A phenylalanine lies exposed on a helix of this target, with another phenylalanine, a tyrosine, an arginine and a lysine close by. Greasy rings and positive charges share one small surface, so a binder must satisfy both. The target is a hydrogenase maturation protease from Bacteria candidate phyla, possibly one domain of it. The binder is a small helical protein.

Target sequence: MKGKQVFVFGNPELPADSLPIRLLPSLRERFSDVSFLFLDPNEEWEPPDPLVVIDTVVGIRDVRIFEGIDVFTAAPTVSMHDFDALFNLRYLAKLGKLGRVIVIGVPPELSADAALPAVVSELEKILPD

Starting binder sequence: PSPDIEVLEEFIGIGERMIARAERMLAESGDPKERRVLRRELAKLQARLRQLRRQLAARRAAQ

Folding the sequences together gives this model.
């Protein structure tokens, strides 16, 4: 069972960090051939290339695409899970084991209904077939 | 595997900014449930930073 993977960051208990999680029911319904996953920072892991991530980005007004992991370090959220995941990714980058990273950044102020069309559009461009 | 000094320094800095943001959010929040989550995440971040600072000190002493 190998298929397309998209990784999701966020904390459902924090409104300012929950938008990627709140999108999941609709995204899973729309992209039934895609596994929407949370990265487990305690497991050894080889990231896909490209690694596709949906994450909250503070300071943007609309859904945006970022390349690389620097967007995470410049405007961090308050999620401990995201901190540990970023630590792992930065370490993999240092070791030369991290390829292309594509981040679909969502602003914390958007509702799920407002963000969903833009996130769907970007995923259709990024994910083949 | 132990992260090198550069990665530890970088992530201590990130954690400090996350703590500062969480403290601002807590100061502005009137929602008891949000405040409880923020305090929990803040405590976890502070504990992790103490751990990272200990790791950094150990790595510097080994050089």
């Amino acid at each position: 069972m190998k298929g397309k993977q998209v990784f999701v960051f966020g904390n459902p208990e924090l409104p300012a960090d929950s938008l990627p999680i709140r999108l999941l029911p609709s995204l899973r319904e729309r992209f039934s051939d895609v596994s929407f996953l949370f990265l487990d920072p305690n497991e050894e892991w080889e990231p896909p290339d490209p690694l596709v991530v949906i994450d909250t980005v503070v300071g943007i007004r609309d859904v945006r695409i970022f390349e690389g992991i620097d967007v995470f370090t410049a405007a961090p959220t308050v999620s401990m899970h995201d901190f540990d995941a970023l630590f792992n990714l930065r370490y993999l980058a240092k070791l030369g084991k991290l390829g292309r990273v594509i981040v679909i950044g969502v602003p914390p102020e958007l509702s799920a209904d407002a963000a969903l069309p833009a996130v769907v559009s970007e995923l259709e461009k990024i994910l083949p077939d | 595997p132990s992260p090198d000094i550069e990665v530890l320094e970088e992530f201590i800095g990130i954690g400090e900014r996350m703590i500062a943001r969480a403290e601002r959010m807590l100061a502005e929040s009137g929602d008891p449930k949000e405040r409880r989550v923020l305090r929990r995440e803040l405590a976890k971040l502070q504990a992790r930073l103490r751990q990272l600072r200990r790791q950094l000190a150990a790595r510097r002493a080994a050089q």

That phenylalanine is the target's Phe87. Phe83, Arg90, Tyr91 and Lys94 lie along the same helix, and a loop running from Pro76 to Ser79 precedes it. Helix 1 of the binder covers both regions, while helix 2 reaches the target's Met80, Asp84 and the loop holding Glu13 and Leu14. All structures and outcomes here are computed from modelled interfaces, not measured by experiment.

Each mutant below is made from the current lead, the best design so far, and is compared with it.

## Mutant 1: Phe11Tyr/Arg48Leu

The predicted affinity of the Phe11Tyr/Arg48Leu mutant, set against the starting design, comes out behind. In the lead, Phe11 on helix 1 sits against the target's Phe83, Leu86, Phe87 and Arg90. Arg48 on helix 2 touches Met80 and Phe83 and pairs its charge with Asp84. After the change, neither new side chain can be placed reliably. Leucine has no charge to offer Asp84, which may contribute, but the two mutations are not separated. The starting design remains the lead.

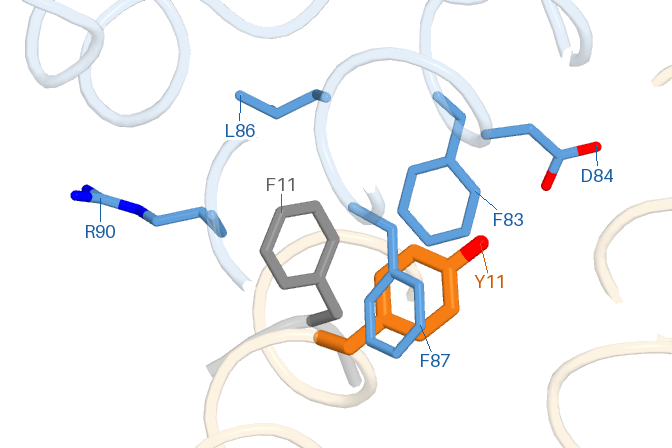
Close-up of Phe11Tyr, with the old side chain in gray, the new one in orange and the target's Phe83, Asp84, Leu86, Phe87 and Arg90 in blue. These views use one predicted model apiece and draw its polar contacts as dashes; the discussion ignores those that don't recur across predictions.

## Mutant 2: Arg21Gly

Seemingly, the Arg21Gly mutant's predicted affinity is about the same as the current lead's. Arg21, on helix 1, rests on the target's Val58 and Val78; glycine has no side chain to replace those contacts. Elsewhere, binder Asp4 loses its salt bridge with Lys94 and Arg17 its hydrogen bond to the backbone of Thr73, while Val7 gains contact with Lys94. The contacts alone do not explain why so little changes. The lead stays as it was.

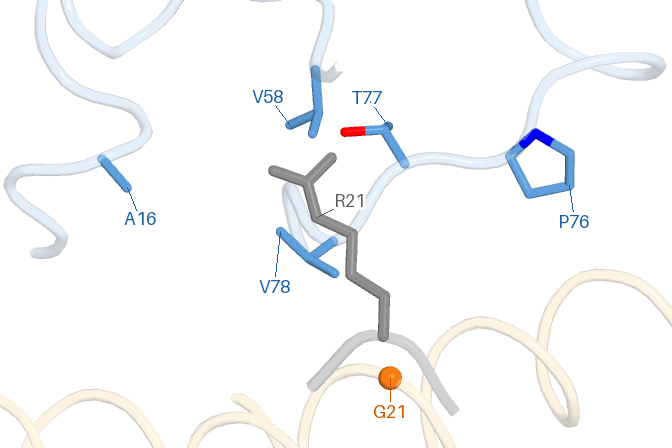
Close-up of Arg21Gly near the target's Ala16, Val58, Pro76, Thr77 and Val78.

## Mutant 3: Glu34Phe

Glu34Phe, standing against the current lead, is predicted roughly to match it. Glu34 on helix 2 only grazes the target's Pro15, and the phenylalanine that replaces it only grazes Leu14. Binder Ala22 and Leu38 also lose their contacts with Val78 and Leu14. A large aromatic ring can bury a good deal of greasy surface, but probably not from a position with so little to touch. The lead is unchanged.

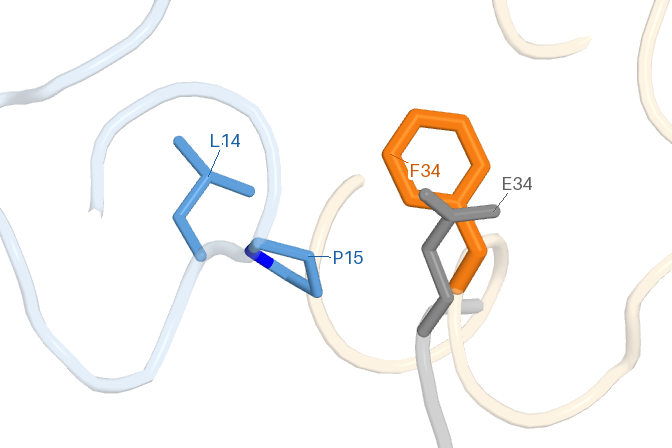
Close-up of Glu34Phe near the target's Leu14 and Pro15.

## Mutant 4: Lys44Val

The verdict on the Lys44Val mutant is a binder predicted to be about equivalent. Lys44, on helix 2, lies against the target's Met80, and so does valine. The charge goes but the contact remains, which may be why the prediction hardly moves. Binder Pro1 loses its contact with Tyr91 at the other end of the interface. The mutation is not carried forward.

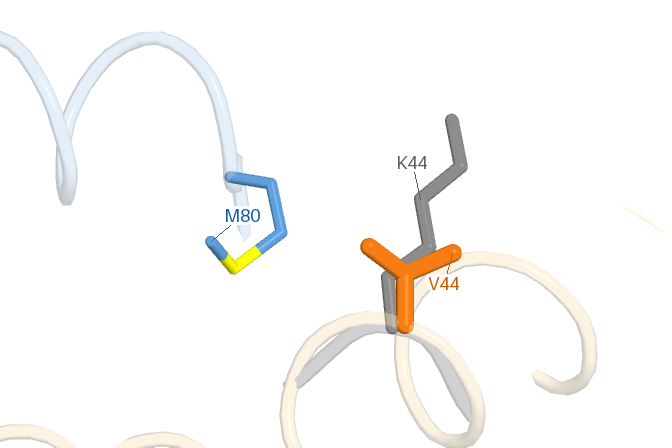
Close-up of Lys44Val near the target's Met80.

## Mutant 5: Leu38Glu

If Leu38Glu is made, the binder is expected to bind the target about equally well. Leu38 on helix 2 sits on the target's Leu14. Glutamate makes only marginal contact with Leu14 and Met80, and helix 1 loosens too: Met18 gives up Pro76 and Val78, and Arg21 gives up Val78. A charge facing a leucine would usually look unfavorable, so the contacts do not explain this near-tie. The lead stands.

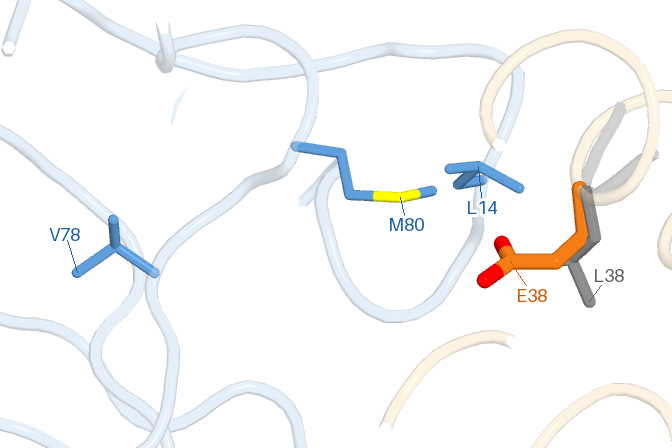
Close-up of Leu38Glu near the target's Leu14, Val78 and Met80.

## Mutant 6: Met18Val

The interaction between the target and the Met18Val mutant is predicted to benefit. Met18, in the middle of helix 1, spans the target loop from Pro76 to Ser79 and reaches Phe83. The shorter valine keeps only Pro76 and Val78. Meanwhile, binder Val7 gains contact with Lys94, and Arg21 exchanges Val58 for a salt bridge with the target's Asp17. The smaller side chain may simply suit this loop better, though the contacts do not settle it. Val18 is carried forward.

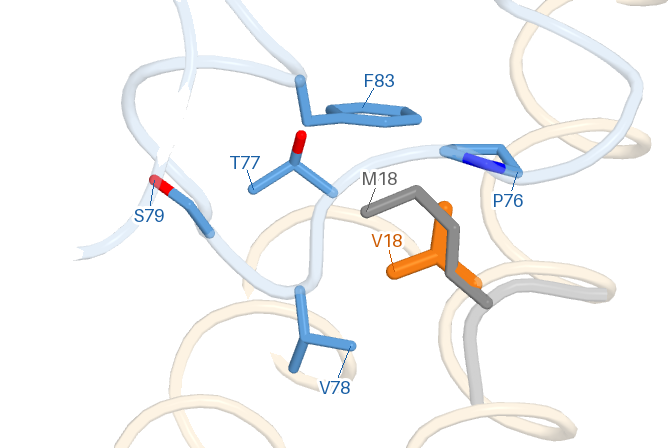
Close-up of Met18Val near the target's Pro76, Thr77, Val78, Ser79 and Phe83.

## Mutant 7: Glu6Thr/Ala22Val/Lys44Ser

The predicted affinity of the Glu6Thr/Ala22Val/Lys44Ser mutant, set against the current lead, comes out behind. In this lead, Glu6 on helix 1 forms a salt bridge with the target's Lys94; threonine holds no steady contact. Val22 still touches Val78, and Ser44 still touches Met80. Losing a negative charge opposite a lysine is a plausible cause, but the three mutations arrive together. None is kept.

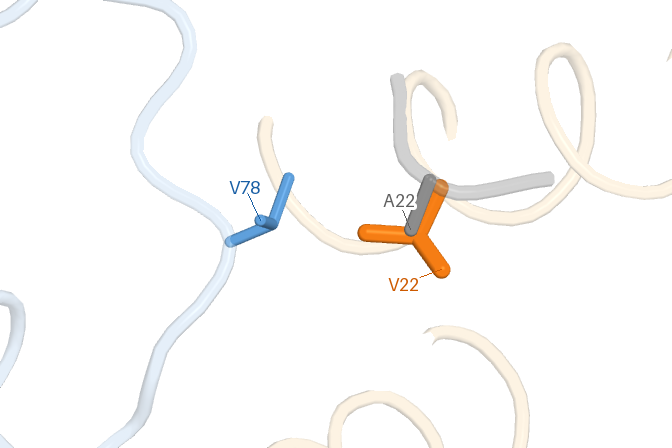
Close-up of Ala22Val near the target's Val78.

## Mutant 8: Val7Asn

Seemingly, the Val7Asn mutant's predicted affinity is lower than the current lead's. Val7, on helix 1, touches the target's Phe87, Arg90 and Lys94. Asparagine touches Phe87, Tyr91 and Lys94, but makes no hydrogen bond here. Binder Glu10 gains a salt bridge with Lys94, while Arg17 loses its hydrogen bond to the backbone of Thr73. A polar group set against a greasy ring without a hydrogen bond in return may be the cost. Val7 stays.

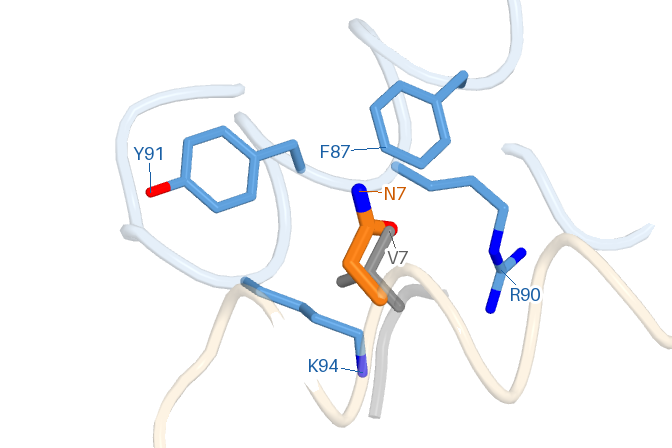
Close-up of Val7Asn near the target's Phe87, Arg90, Tyr91 and Lys94.

## Mutant 9: Asp4Glu/Lys44Leu

Asp4Glu/Lys44Leu, standing against the current lead, is predicted to outperform it. Asp4, near the start of helix 1, only brushes the target's Tyr91. Glutamate keeps the negative charge on a longer side chain, and now makes a hydrogen bond to Tyr91 as well as firmer contact; the extra reach may help. Leu44 stays on Met80, greasy against greasy. Arg21 loses its salt bridge with Asp17. The pair shares the credit, and both mutations are carried forward.

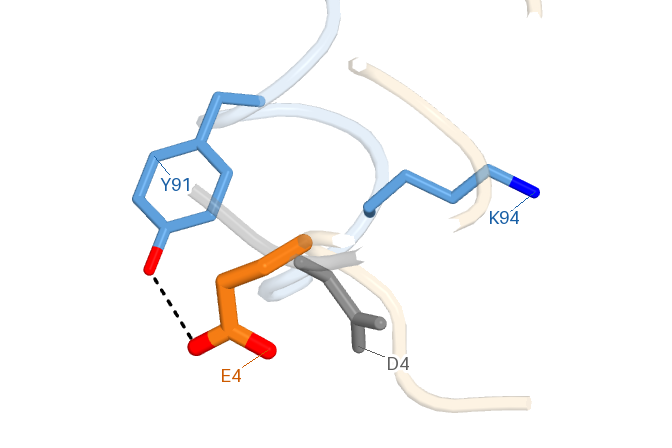
Close-up of Asp4Glu near the target's Tyr91 and Lys94.

## Mutant 10: Val7Asn/Phe11Asn/Val18Arg

The verdict on the Val7Asn/Phe11Asn/Val18Arg mutant is a binder predicted to be improved. Asn7 now forms a hydrogen bond to the backbone of the target's Phe87 while touching Arg90, Tyr91 and Lys94. Asn11 keeps only Phe87 from the wider greasy contact of Phe11. Arg18 forms hydrogen bonds to the backbone of Thr77 and Ser79 and a salt bridge with Asp82. These polar links may outweigh the lost greasy contact, but no single mutation can claim the gain. All three join the lead.

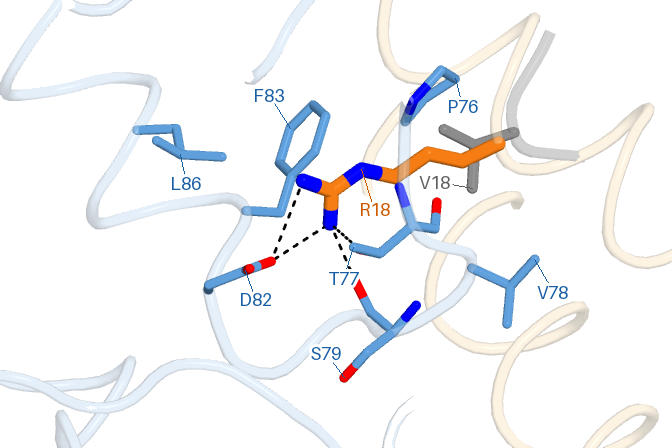
Close-up of Val18Arg near the target's Pro76, Thr77, Val78, Ser79, Asp82, Phe83 and Leu86.

## Mutant 11: Arg18Ser

If Arg18Ser is made, the binder is expected to bind the target far better. Arg18 has the salt bridge with Asp82 and the backbone hydrogen bonds just described; serine keeps only the one to Thr77. Beside it, binder Arg17 gains a hydrogen bond to the backbone of Ala74 and contact with Pro76. A small polar side chain may suit this loop better than a long charged one, despite the lost salt bridge. Ser18 is carried forward.

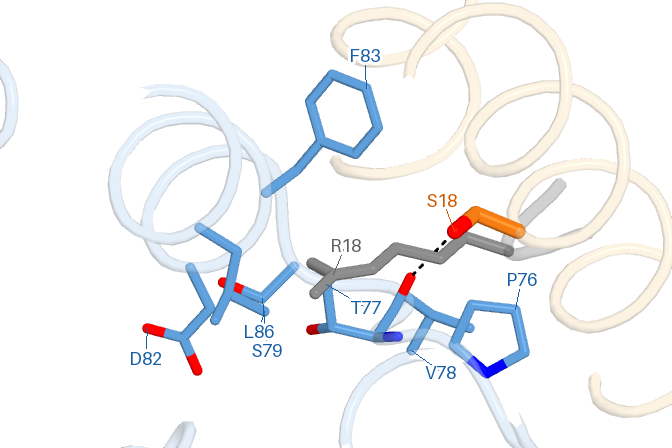
Close-up of Arg18Ser near the target's Pro76, Thr77, Val78, Ser79, Asp82, Phe83 and Leu86.

## Mutant 12: Glu6Asn/Arg21Phe

The interaction between the target and the Glu6Asn/Arg21Phe mutant is predicted to suffer badly. Glu6 touches the target's Lys94; asparagine still does, and adds a hydrogen bond, but carries no charge. Arg21 in this lead makes a hydrogen bond to the backbone of Pro76, which phenylalanine's side chain cannot make, although it touches Pro76 and Val78. Arg17 also loses its links to Ala74 and Pro76. The lost polar link may matter, but the two mutations are not separated. Neither is kept.

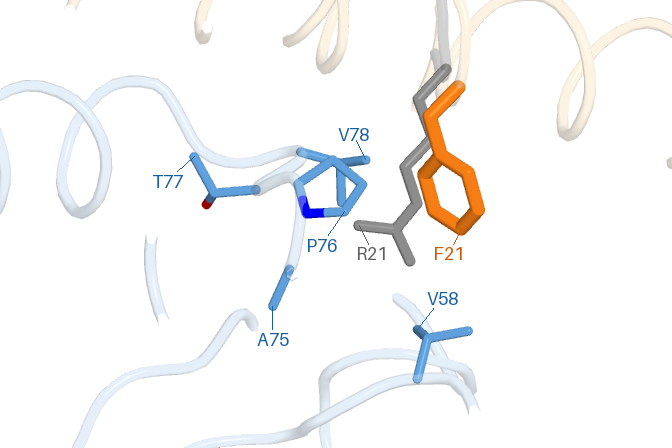
Close-up of Arg21Phe near the target's Val58, Ala75, Pro76, Thr77 and Val78.

## Mutant 13: Asn7Val/Arg17Leu/Arg40Gly

The predicted affinity of the Asn7Val/Arg17Leu/Arg40Gly mutant, set against the current lead, comes out far behind. Val7 touches Phe87, Arg90 and Tyr91 but loses the hydrogen bonds to the Phe87 backbone and to Lys94. Leu17 keeps Pro76 but not the backbone links to Thr73 and Ala74. On helix 2, Arg40 gives up its salt bridge with the target's Glu13, and glycine offers nothing instead. Removing so many polar partners at once probably hurts, in shares that cannot be told apart. The lead stays.

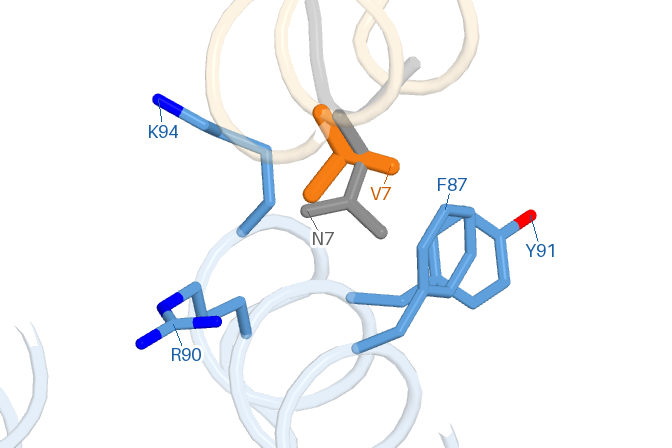
Close-up of Asn7Val near the target's Phe87, Arg90, Tyr91 and Lys94.

## Mutant 14: Glu6Trp/Asn7Tyr/Met25Trp

Seemingly, the Glu6Trp/Asn7Tyr/Met25Trp mutant's predicted affinity is far lower than the current lead's. Trp6 finds no steady partner where Glu6 touches Lys94. Tyr7 touches Phe87, Tyr91 and Lys94 without the hydrogen bonds of Asn7. Trp25, further along helix 1, keeps Val78 and adds Ala16. Binder Glu4 also loses Tyr91. Large rings may crowd this surface, though the three mutations cannot be ranked. None is adopted.

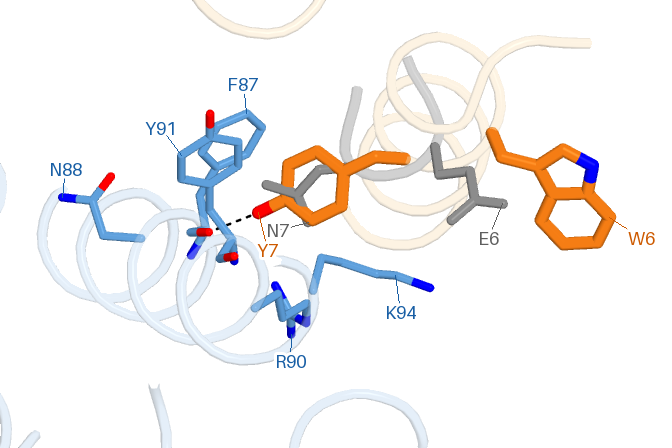
Close-up of Asn7Tyr and Glu6Trp near the target's Phe87, Asn88, Arg90, Tyr91 and Lys94.

## Mutant 15: Pro3Asn

Pro3Asn, standing against the current lead, is predicted to underperform it by a wide margin. Pro3, at the start of helix 1, sits on the target's Leu95; asparagine moves to Lys94 instead. Glu4 loses its hydrogen bond to Tyr91, and Asn7 loses Arg90 and its hydrogen bond to Lys94. Trading a greasy side chain for a polar one beside a leucine may be part of the reason. Pro3 is retained.

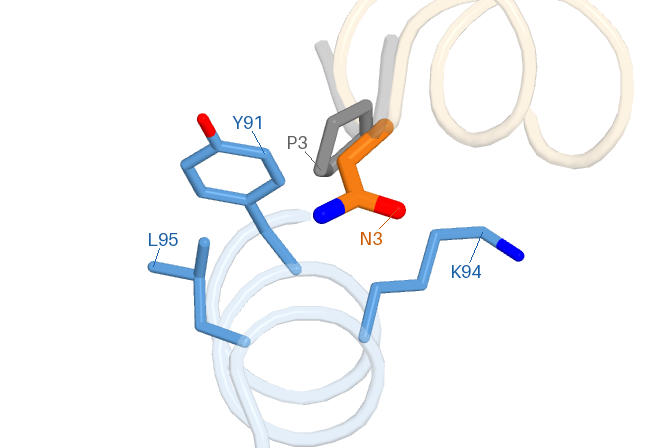
Close-up of Pro3Asn near the target's Tyr91, Lys94 and Leu95.

## Mutant 16: Asn11Met/Ser18Arg

The verdict on the Asn11Met/Ser18Arg mutant is a binder predicted to be impaired. Met11 regains greasy contact with Phe83, Leu86 and Phe87 but gives up Asn11's hydrogen bond to Arg90. Arg18 touches Pro76 and, this time, makes no hydrogen bond to Thr77. Arg17 loses its backbone links to Thr73 and Ala74, even as Glu6 and Glu10 gain salt bridges with Lys94 and Arg90. The lost hydrogen bonds may outweigh those gains; the two mutations remain unseparated. The lead is unchanged.

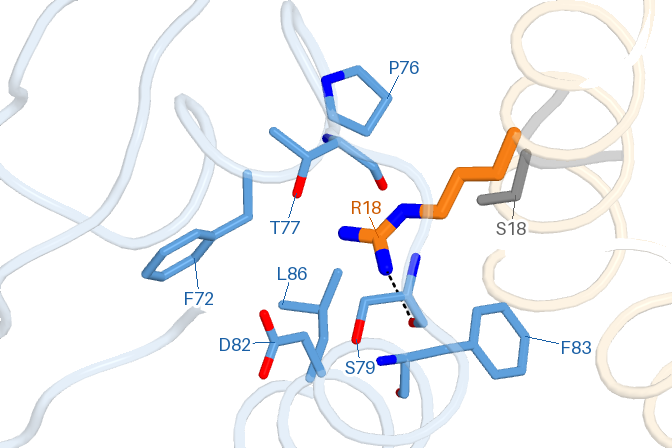
Close-up of Ser18Arg near the target's Phe72, Pro76, Thr77, Ser79, Asp82, Phe83 and Leu86.

## The best design and what this target wants

The best design is the Arg18Ser mutant, predicted to bind far better than the start. It differs from the start by Asp4Glu, Val7Asn, Phe11Asn, Met18Ser and Lys44Leu.

Final binder sequence: PSPEIENLEENIGIGERSIARAERMLAESGDPKERRVLRRELALLQARLRQLRRQLAARRAAQ

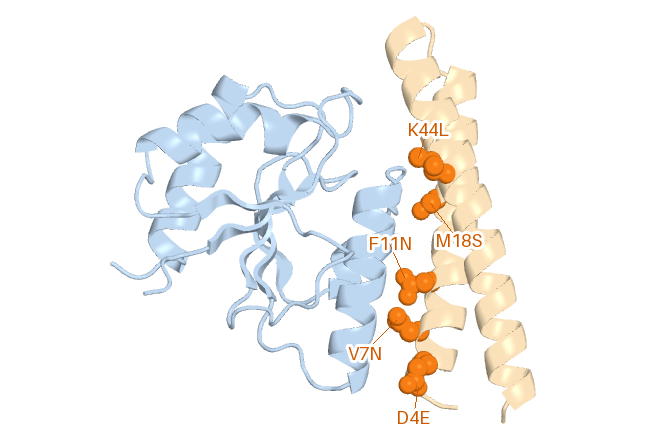
The whole final complex, with the target in pale blue, the binder in pale orange and the side chains that differ from the start as orange spheres.

Helix 1 carries most of what the predictions reward. Near Tyr91 and Lys94, they favor acidic side chains at positions 4 and 6, though every change at 6 came with others. Position 3 favors proline against Leu95, the clearest single loss seen here.

Position 7 favors asparagine when it can hydrogen-bond to the Phe87 backbone; without that bond, it fell behind valine. Position 11 accepts asparagine in the best design, but its own share is unknown. Position 18 favors a small side chain, with serine far ahead of arginine in a direct comparison. Arg17 and Arg21 are best left in place for their backbone hydrogen bonds, although losing Arg21 cost little in the starting design.

On helix 2, position 44 tolerates greasy side chains on Met80, while Arg40 and Arg48 offer charge partners for Glu13 and Asp84. Positions 34 and 38 appeared forgiving when tested in the starting design.

The predictions advise against bulky rings at positions 6 and 7, and against giving up polar links for greasy contact alone, though most of that evidence comes from combined mutations.